Designing a minibinder against single-stranded DNA-binding protein

The target, single-stranded DNA-binding protein: MARGVNKVILIGNLGQDPEVRYTPNGNAVANVTLATSTTWRDKQTGELQERTEWHRIAFFNRLAEIVGEYLRKGSKIYIEGSLRTRKWQDKNGVDRYTTEIIANEMHMLDNRGGGNSGNYGNHSEGGASNKQSAPTSSQTPTAGDDSSVADFDDDIPF

The starting binder, a helical design of 85 residues: GPITADDLRAIGEMMFDQVAEEFDLSPKDRRRLRKGFKKYEKKALRALKRRAEDEDGDYNDLMADFMFGAQDILYEEAEEIEEER

The site is a stretch of the target's strands and their connecting loops. Binder helix 1 lies along target E19, R21, T23, P24 and N25. Helix 3 crosses the nonpolar target residues V29, A58, F60 and I102, then runs past the positive R56, R84 and R86 toward W88 and K91.

Every structure here is a prediction, and every binding outcome is inferred from those predictions, never measured. Each round mutates the template, meaning the best design so far, and a variant replaces it only by doing better.

Problem: Binder A64 sits in helix 3. What does A64M do?

Solution: Predicted binding is reduced. Alanine rests against target F60 and I102, while methionine reaches A58, R84, E100, I101 and I102 but leaves F60. Touching more of the target does not help here, perhaps because the longer side chain keeps the helix from seating closely.

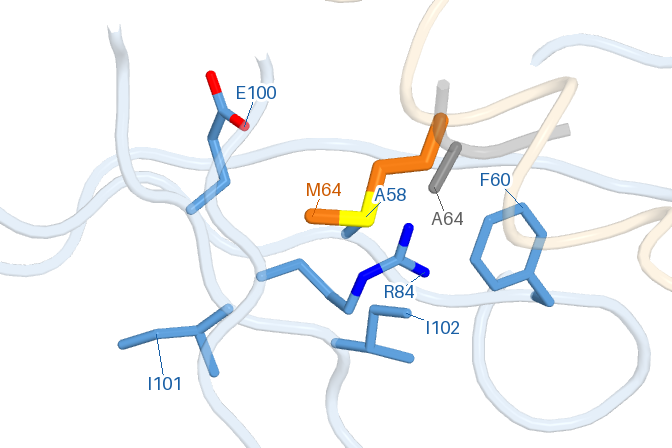
A64M near target A58, F60, R84 and I102, with the old side chain gray, the new one orange and target residues blue. These views use one predicted model apiece and draw its polar contacts as dashes; the text follows the consensus of the predictions, so the two can differ.

Problem: How does the binder fare with T4H in its opening loop and D72Y in helix 3?

Solution: The modelled interface deteriorates sharply, leaving no reliable placement on the target. T4 only grazed target N25, whereas D72 formed salt bridges with R56 and R86 and lay against W88. Losing that negative charge is the likelier cause, though the pair cannot be separated.

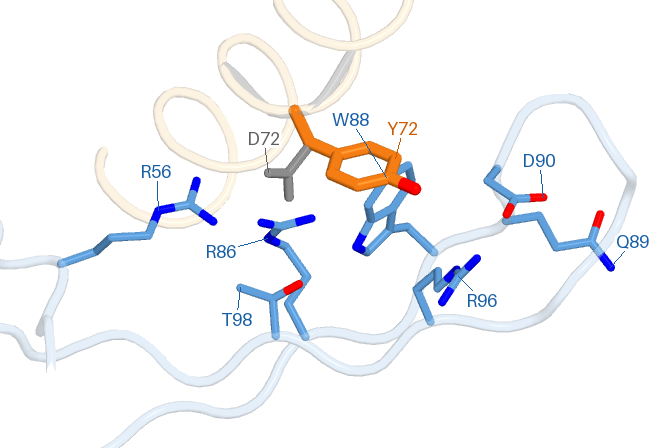
D72Y laid onto the earlier pose, near target R56, R86 and W88.

Problem: What happens when F68G removes a ring from the middle of helix 3?

Solution: The binder is far less likely to bind, by the model, which cannot settle on a position for it. F68 lay against target R56, I57, A58 and E100, with a backbone hydrogen bond involving R86. Glycine offers nothing to fill that space and also tends to destabilize helices.

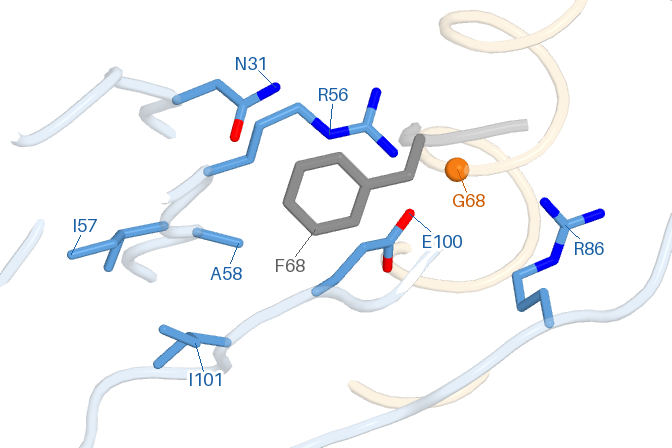
F68G beside target R56, I57, A58 and E100.

Problem: What follows from Q18H in helix 1 together with N60E in helix 3?

Solution: The modelled interface improves, and this variant becomes the template. Q18 hardly reached target E19 and N31, but histidine rests on E19 and hydrogen-bonds to it. Binder E60 keeps the asparagine's contact with target F60 and adds I102. Nearby, binder I11 gains target R21 and binder M14 gains V20. Either mutation could be responsible.

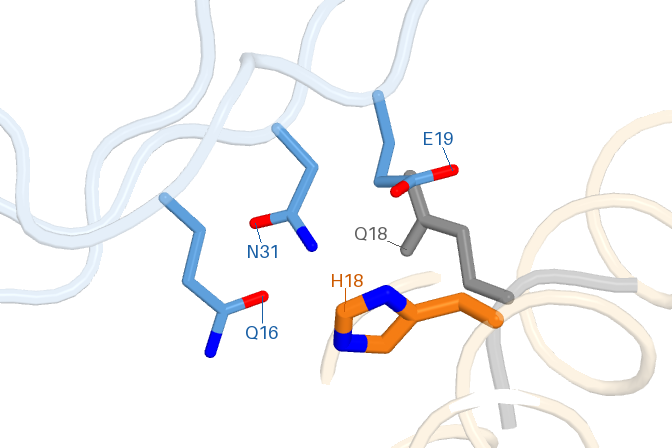
Q18H among target Q16, E19 and N31.

Problem: Methionine is large and nonpolar. How does F68M compare with the template?

Solution: It is predicted to weaken binding greatly, and the complex becomes uncertain. Taken with the glycine result, this suggests that the patch around target R56 and A58 needs the broad, rigid face of a ring.

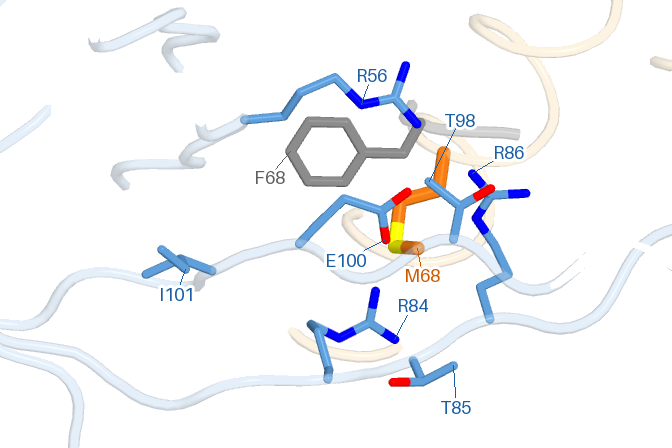
F68M laid onto the earlier pose, near target R56, R86 and E100.

Problem: Y59M and A64L both alter helix 3. What is their joint effect?

Solution: Predicted binding falls steeply, with no dependable docking. Y59 hydrogen-bonded to target N27 and touched F60, and methionine has no hydroxyl to keep that bond. Leucine adds bulk where A64 met target I102. Either change, or both, may be to blame.

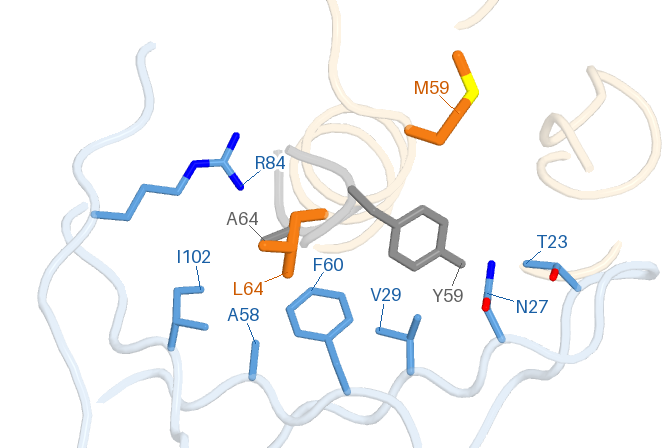
A64L and Y59M near target N27, F60 and I102.

Problem: What does it mean for the binder when D65N neutralizes a charge in helix 3?

Solution: Predicted binding is essentially unchanged, so the template keeps D65. The salt bridge to target R84 gives way to asparagine resting against R86, and binder I11 loses touch with target R21. The bridge seems dispensable, possibly because binder D61 is also placed to pair with R84.

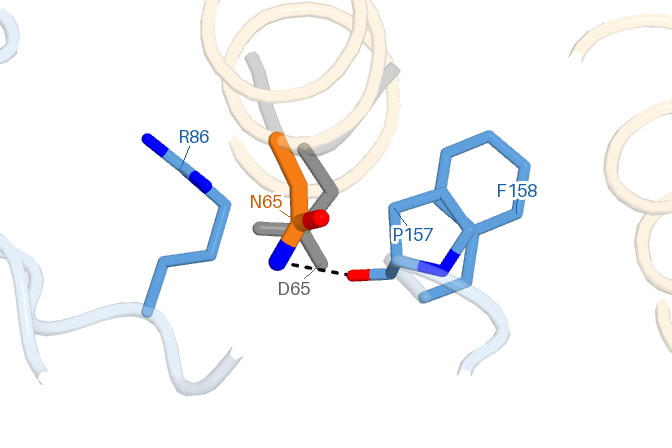
D65N near target R86, with the old binder laid onto the new pose.

Problem: How do I11R in helix 1 and Y59K in helix 3, both positive, affect the design?

Solution: They are predicted to diminish binding severely, and no trustworthy arrangement emerges. I11 sat against target R21, T23 and V29, and Y59 against N27 and F60. Charges may be costly to bury there, and target R21 could repel the new arginine, but neither mutation is tested alone.

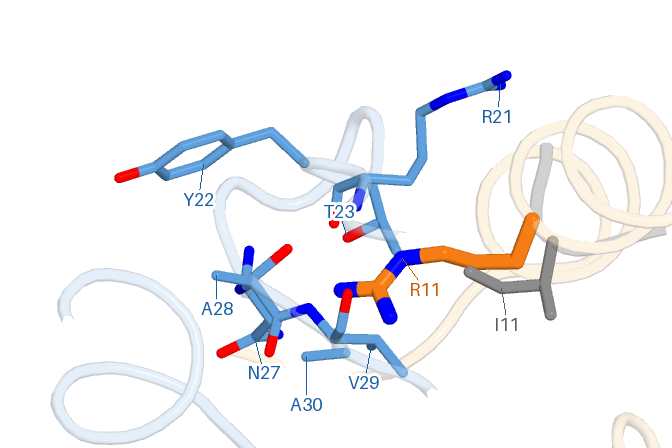
I11R laid onto the earlier pose, near target R21, T23 and V29.

Problem: What results when E22L in helix 1 accompanies F68M?

Solution: Predicted binding is greatly reduced, and the model is unsure where the binder goes. E22 only brushed target Q16. F68M had the same effect by itself, so leucine at the edge evidently cannot compensate for the missing ring.

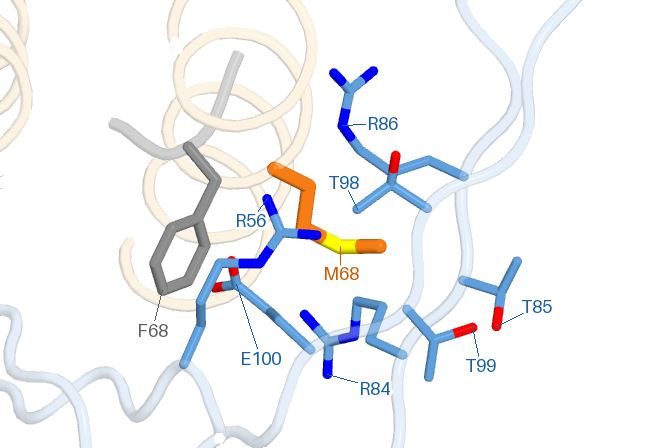
F68M near target R56, R86 and E100.

Problem: Binder position 64 lies near target R84. What does A64E do?

Solution: The modelled interface deteriorates badly, with no convincing fit. Glutamate might in principle pair with the arginine, but alanine faced the nonpolar target I102. Extra bulk and a buried charge probably outweigh any attraction.

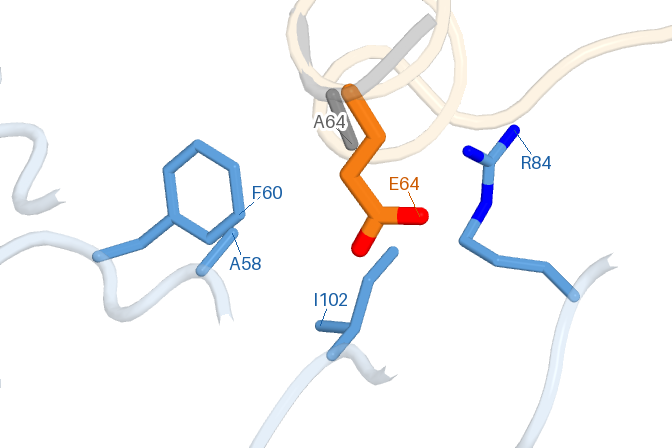
A64E laid onto the earlier pose, near target A58, F60, R84 and I102.

Problem: What about two nonpolar replacements in helix 3, A64I and E76M?

Solution: By the model, this variant is much less likely to bind, and its placement is unresolved. E76M removes a possible repulsion from target D90, but also the glutamate's hydrogen bond to the K91 backbone. Isoleucine may crowd target I102, in line with the other enlargements of A64, although its share of the loss is unknown.

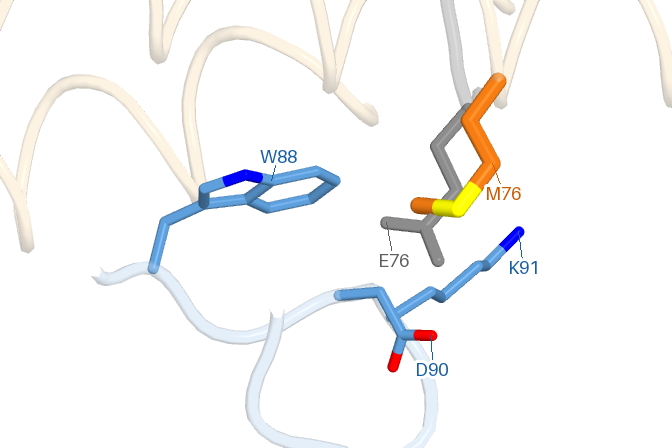
E76M beside target W88, D90 and K91.

Problem: How does A10V, a modest enlargement in helix 1, turn out?

Solution: It is predicted to strengthen binding and joins H18 and E60 in the template. A10 had a backbone hydrogen bond with target R21, whereas valine nestles against R21 and P24, plausibly filling spare room. Binder Y59 switches its hydrogen bond from target N27 to T23, and binder M63 gains V29. Binder D7 gives up its bond to T23, and I11 its contact with R21.

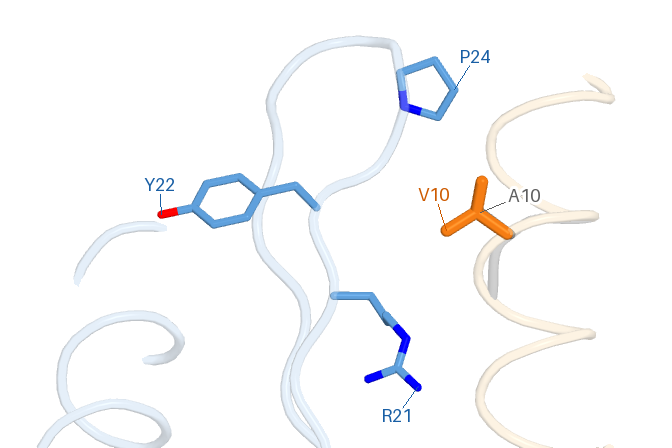
A10V beside target R21, Y22 and P24.

Problem: What does M14F do, one turn further along helix 1?

Solution: Predicted binding is reduced. Methionine lay along target E19, V20 and R21, and the ring misses V20. Binder Q71 gains a hydrogen bond to target N31, but binder D6, H18 and M63 lose their packing with P24, E19 and V29, respectively. A flexible chain may follow this strand better than a stiff ring.

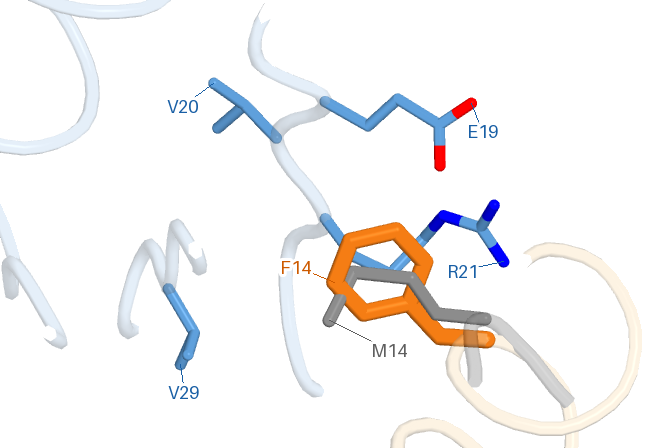
M14F near target E19, V20, R21 and V29.

Problem: Binder E60 touches target F60. How does the aromatic mutation E60Y fare?

Solution: The design is less likely to bind, by the model. Tyrosine keeps F60 and adds a hydrogen bond to target N61. However, binder Y59 loses target T23 and N27, and binder D6 leaves P24. The local gain seems to come at the expense of other contacts.

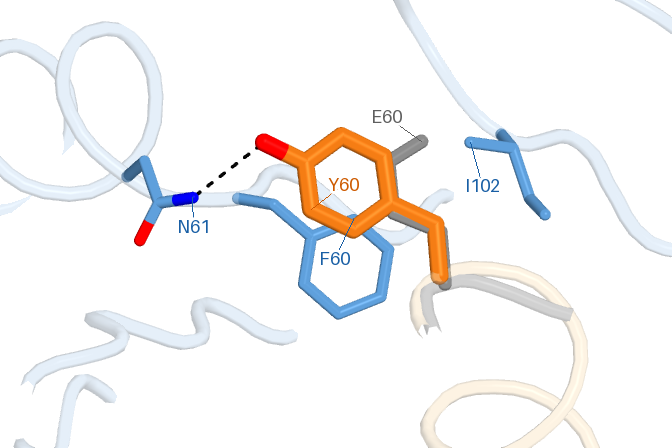
E60Y near target F60, N61 and I102.

Problem: What happens when M14F is paired with P2N in the opening loop?

Solution: The pair is predicted to diminish binding. Binder N2 makes a backbone hydrogen bond with target N25, which proline scarcely reached. F14 touches target N31 but again misses V20, and binder H18 again comes off E19. The new loop contact apparently does not offset the ring.

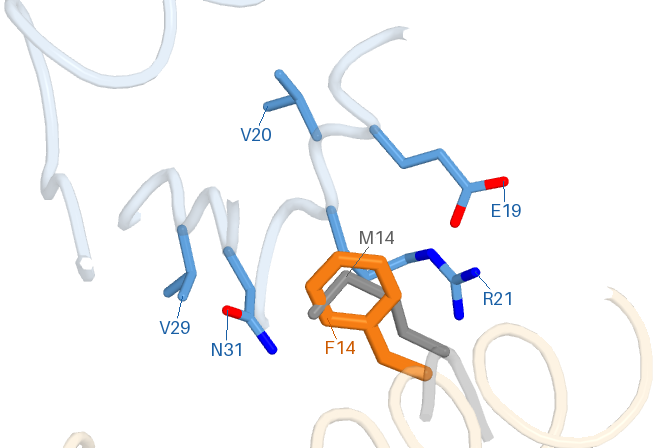
M14F among target E19, V20, R21 and N31.

Problem: H18Q restores the starting residue in helix 1. What is the effect?

Solution: The modelled interface deteriorates. In this template, histidine hydrogen-bonds to target Q16 and rests on E19. Glutamine bonds to N31 instead, the binder shifts, and its M14 trades target E19 and V20 for V29. This single change supports a contribution from H18, perhaps in holding helix 1 in register.

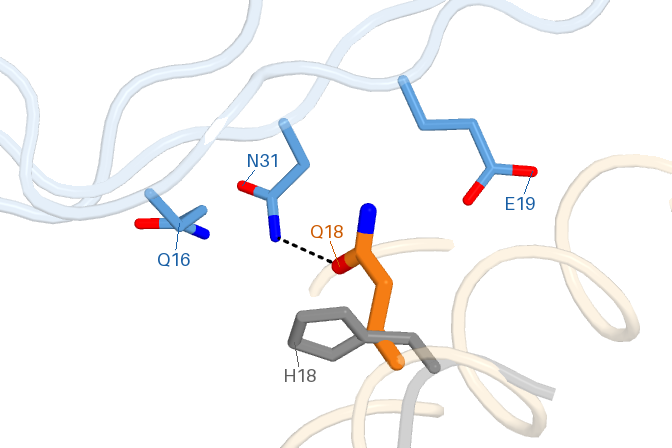
H18Q near target Q16, E19 and N31.

Problem: Binder E21 sits near the like-charged target E19. What do E21R and M14F do together?

Solution: They are predicted to weaken binding greatly. The new arginine does form a salt bridge with E19, and F14 reaches target E19, V20, R21 and V29. Binder D6, H18 and M63 lose the same packing as with M14F alone. The larger drop points to E21R in this setting, but the contacts do not explain it.

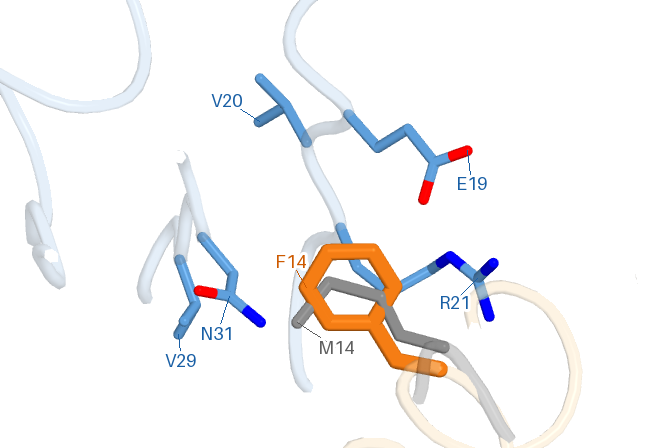
M14F near target E19, V20, R21 and V29, with the old binder laid onto the new pose.

Problem: How does helix 1 respond to I11Y with M14I?

Solution: Predicted binding drops sharply, and the binder shifts. I11 covered target T23 and V29, and M14 spanned E19 to R21, but both replacements touch only R21. Even the distant binder F68 loses its backbone hydrogen bond with target R86. The new shapes probably fit poorly, though their separate effects are unknown.

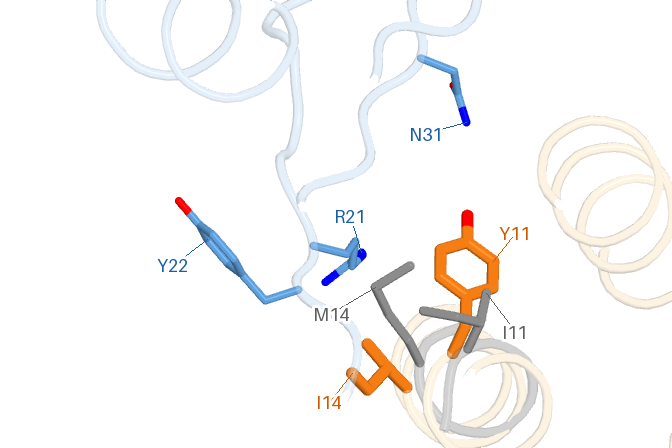
M14I and I11Y near target R21, Y22 and N31, with the old binder laid onto the new pose.

The best design carries A10V, Q18H and N60E. It has a confidently modelled interface and is predicted to bind far better than the start.

Its sequence: GPITADDLRVIGEMMFDHVAEEFDLSPKDRRRLRKGFKKYEKKALRALKRRAEDEDGDYEDLMADFMFGAQDILYEEAEEIEEER

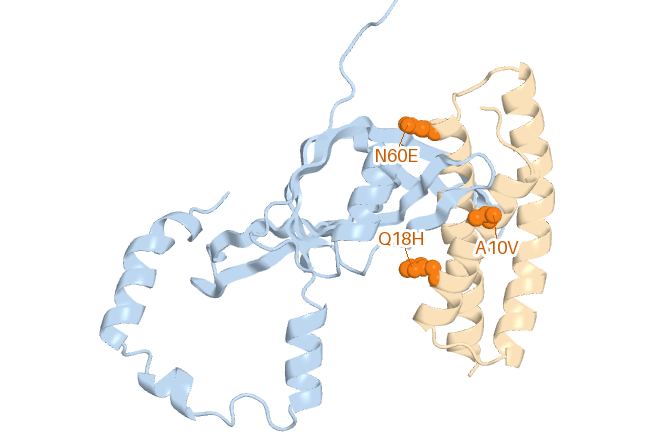
The whole final complex, with the target pale blue, the binder pale orange and side chains changed from the start as orange spheres.

Against this target, the predictions favor a helix 3 with phenylalanine at binder position 68, over target R56 and A58, and a small alanine at 64, against I102. They also appear to favor D72 between target R56 and R86, and Y59 near T23 and N27, although these were only changed in pairs. Glutamate suits binder position 60 better than tyrosine, while 65 tolerates a neutral asparagine.

On helix 1, the predictions favor valine at 10 against target R21 and P24, flexible methionine at 14 along E19 to R21, and histidine at 18 beside Q16 and E19. Paired changes suggest keeping isoleucine at 11. They argue against enlarging binder position 64, removing the ring at 68 or adding one at 14, and against trusting a new salt bridge or hydrogen bond when the surrounding packing is lost.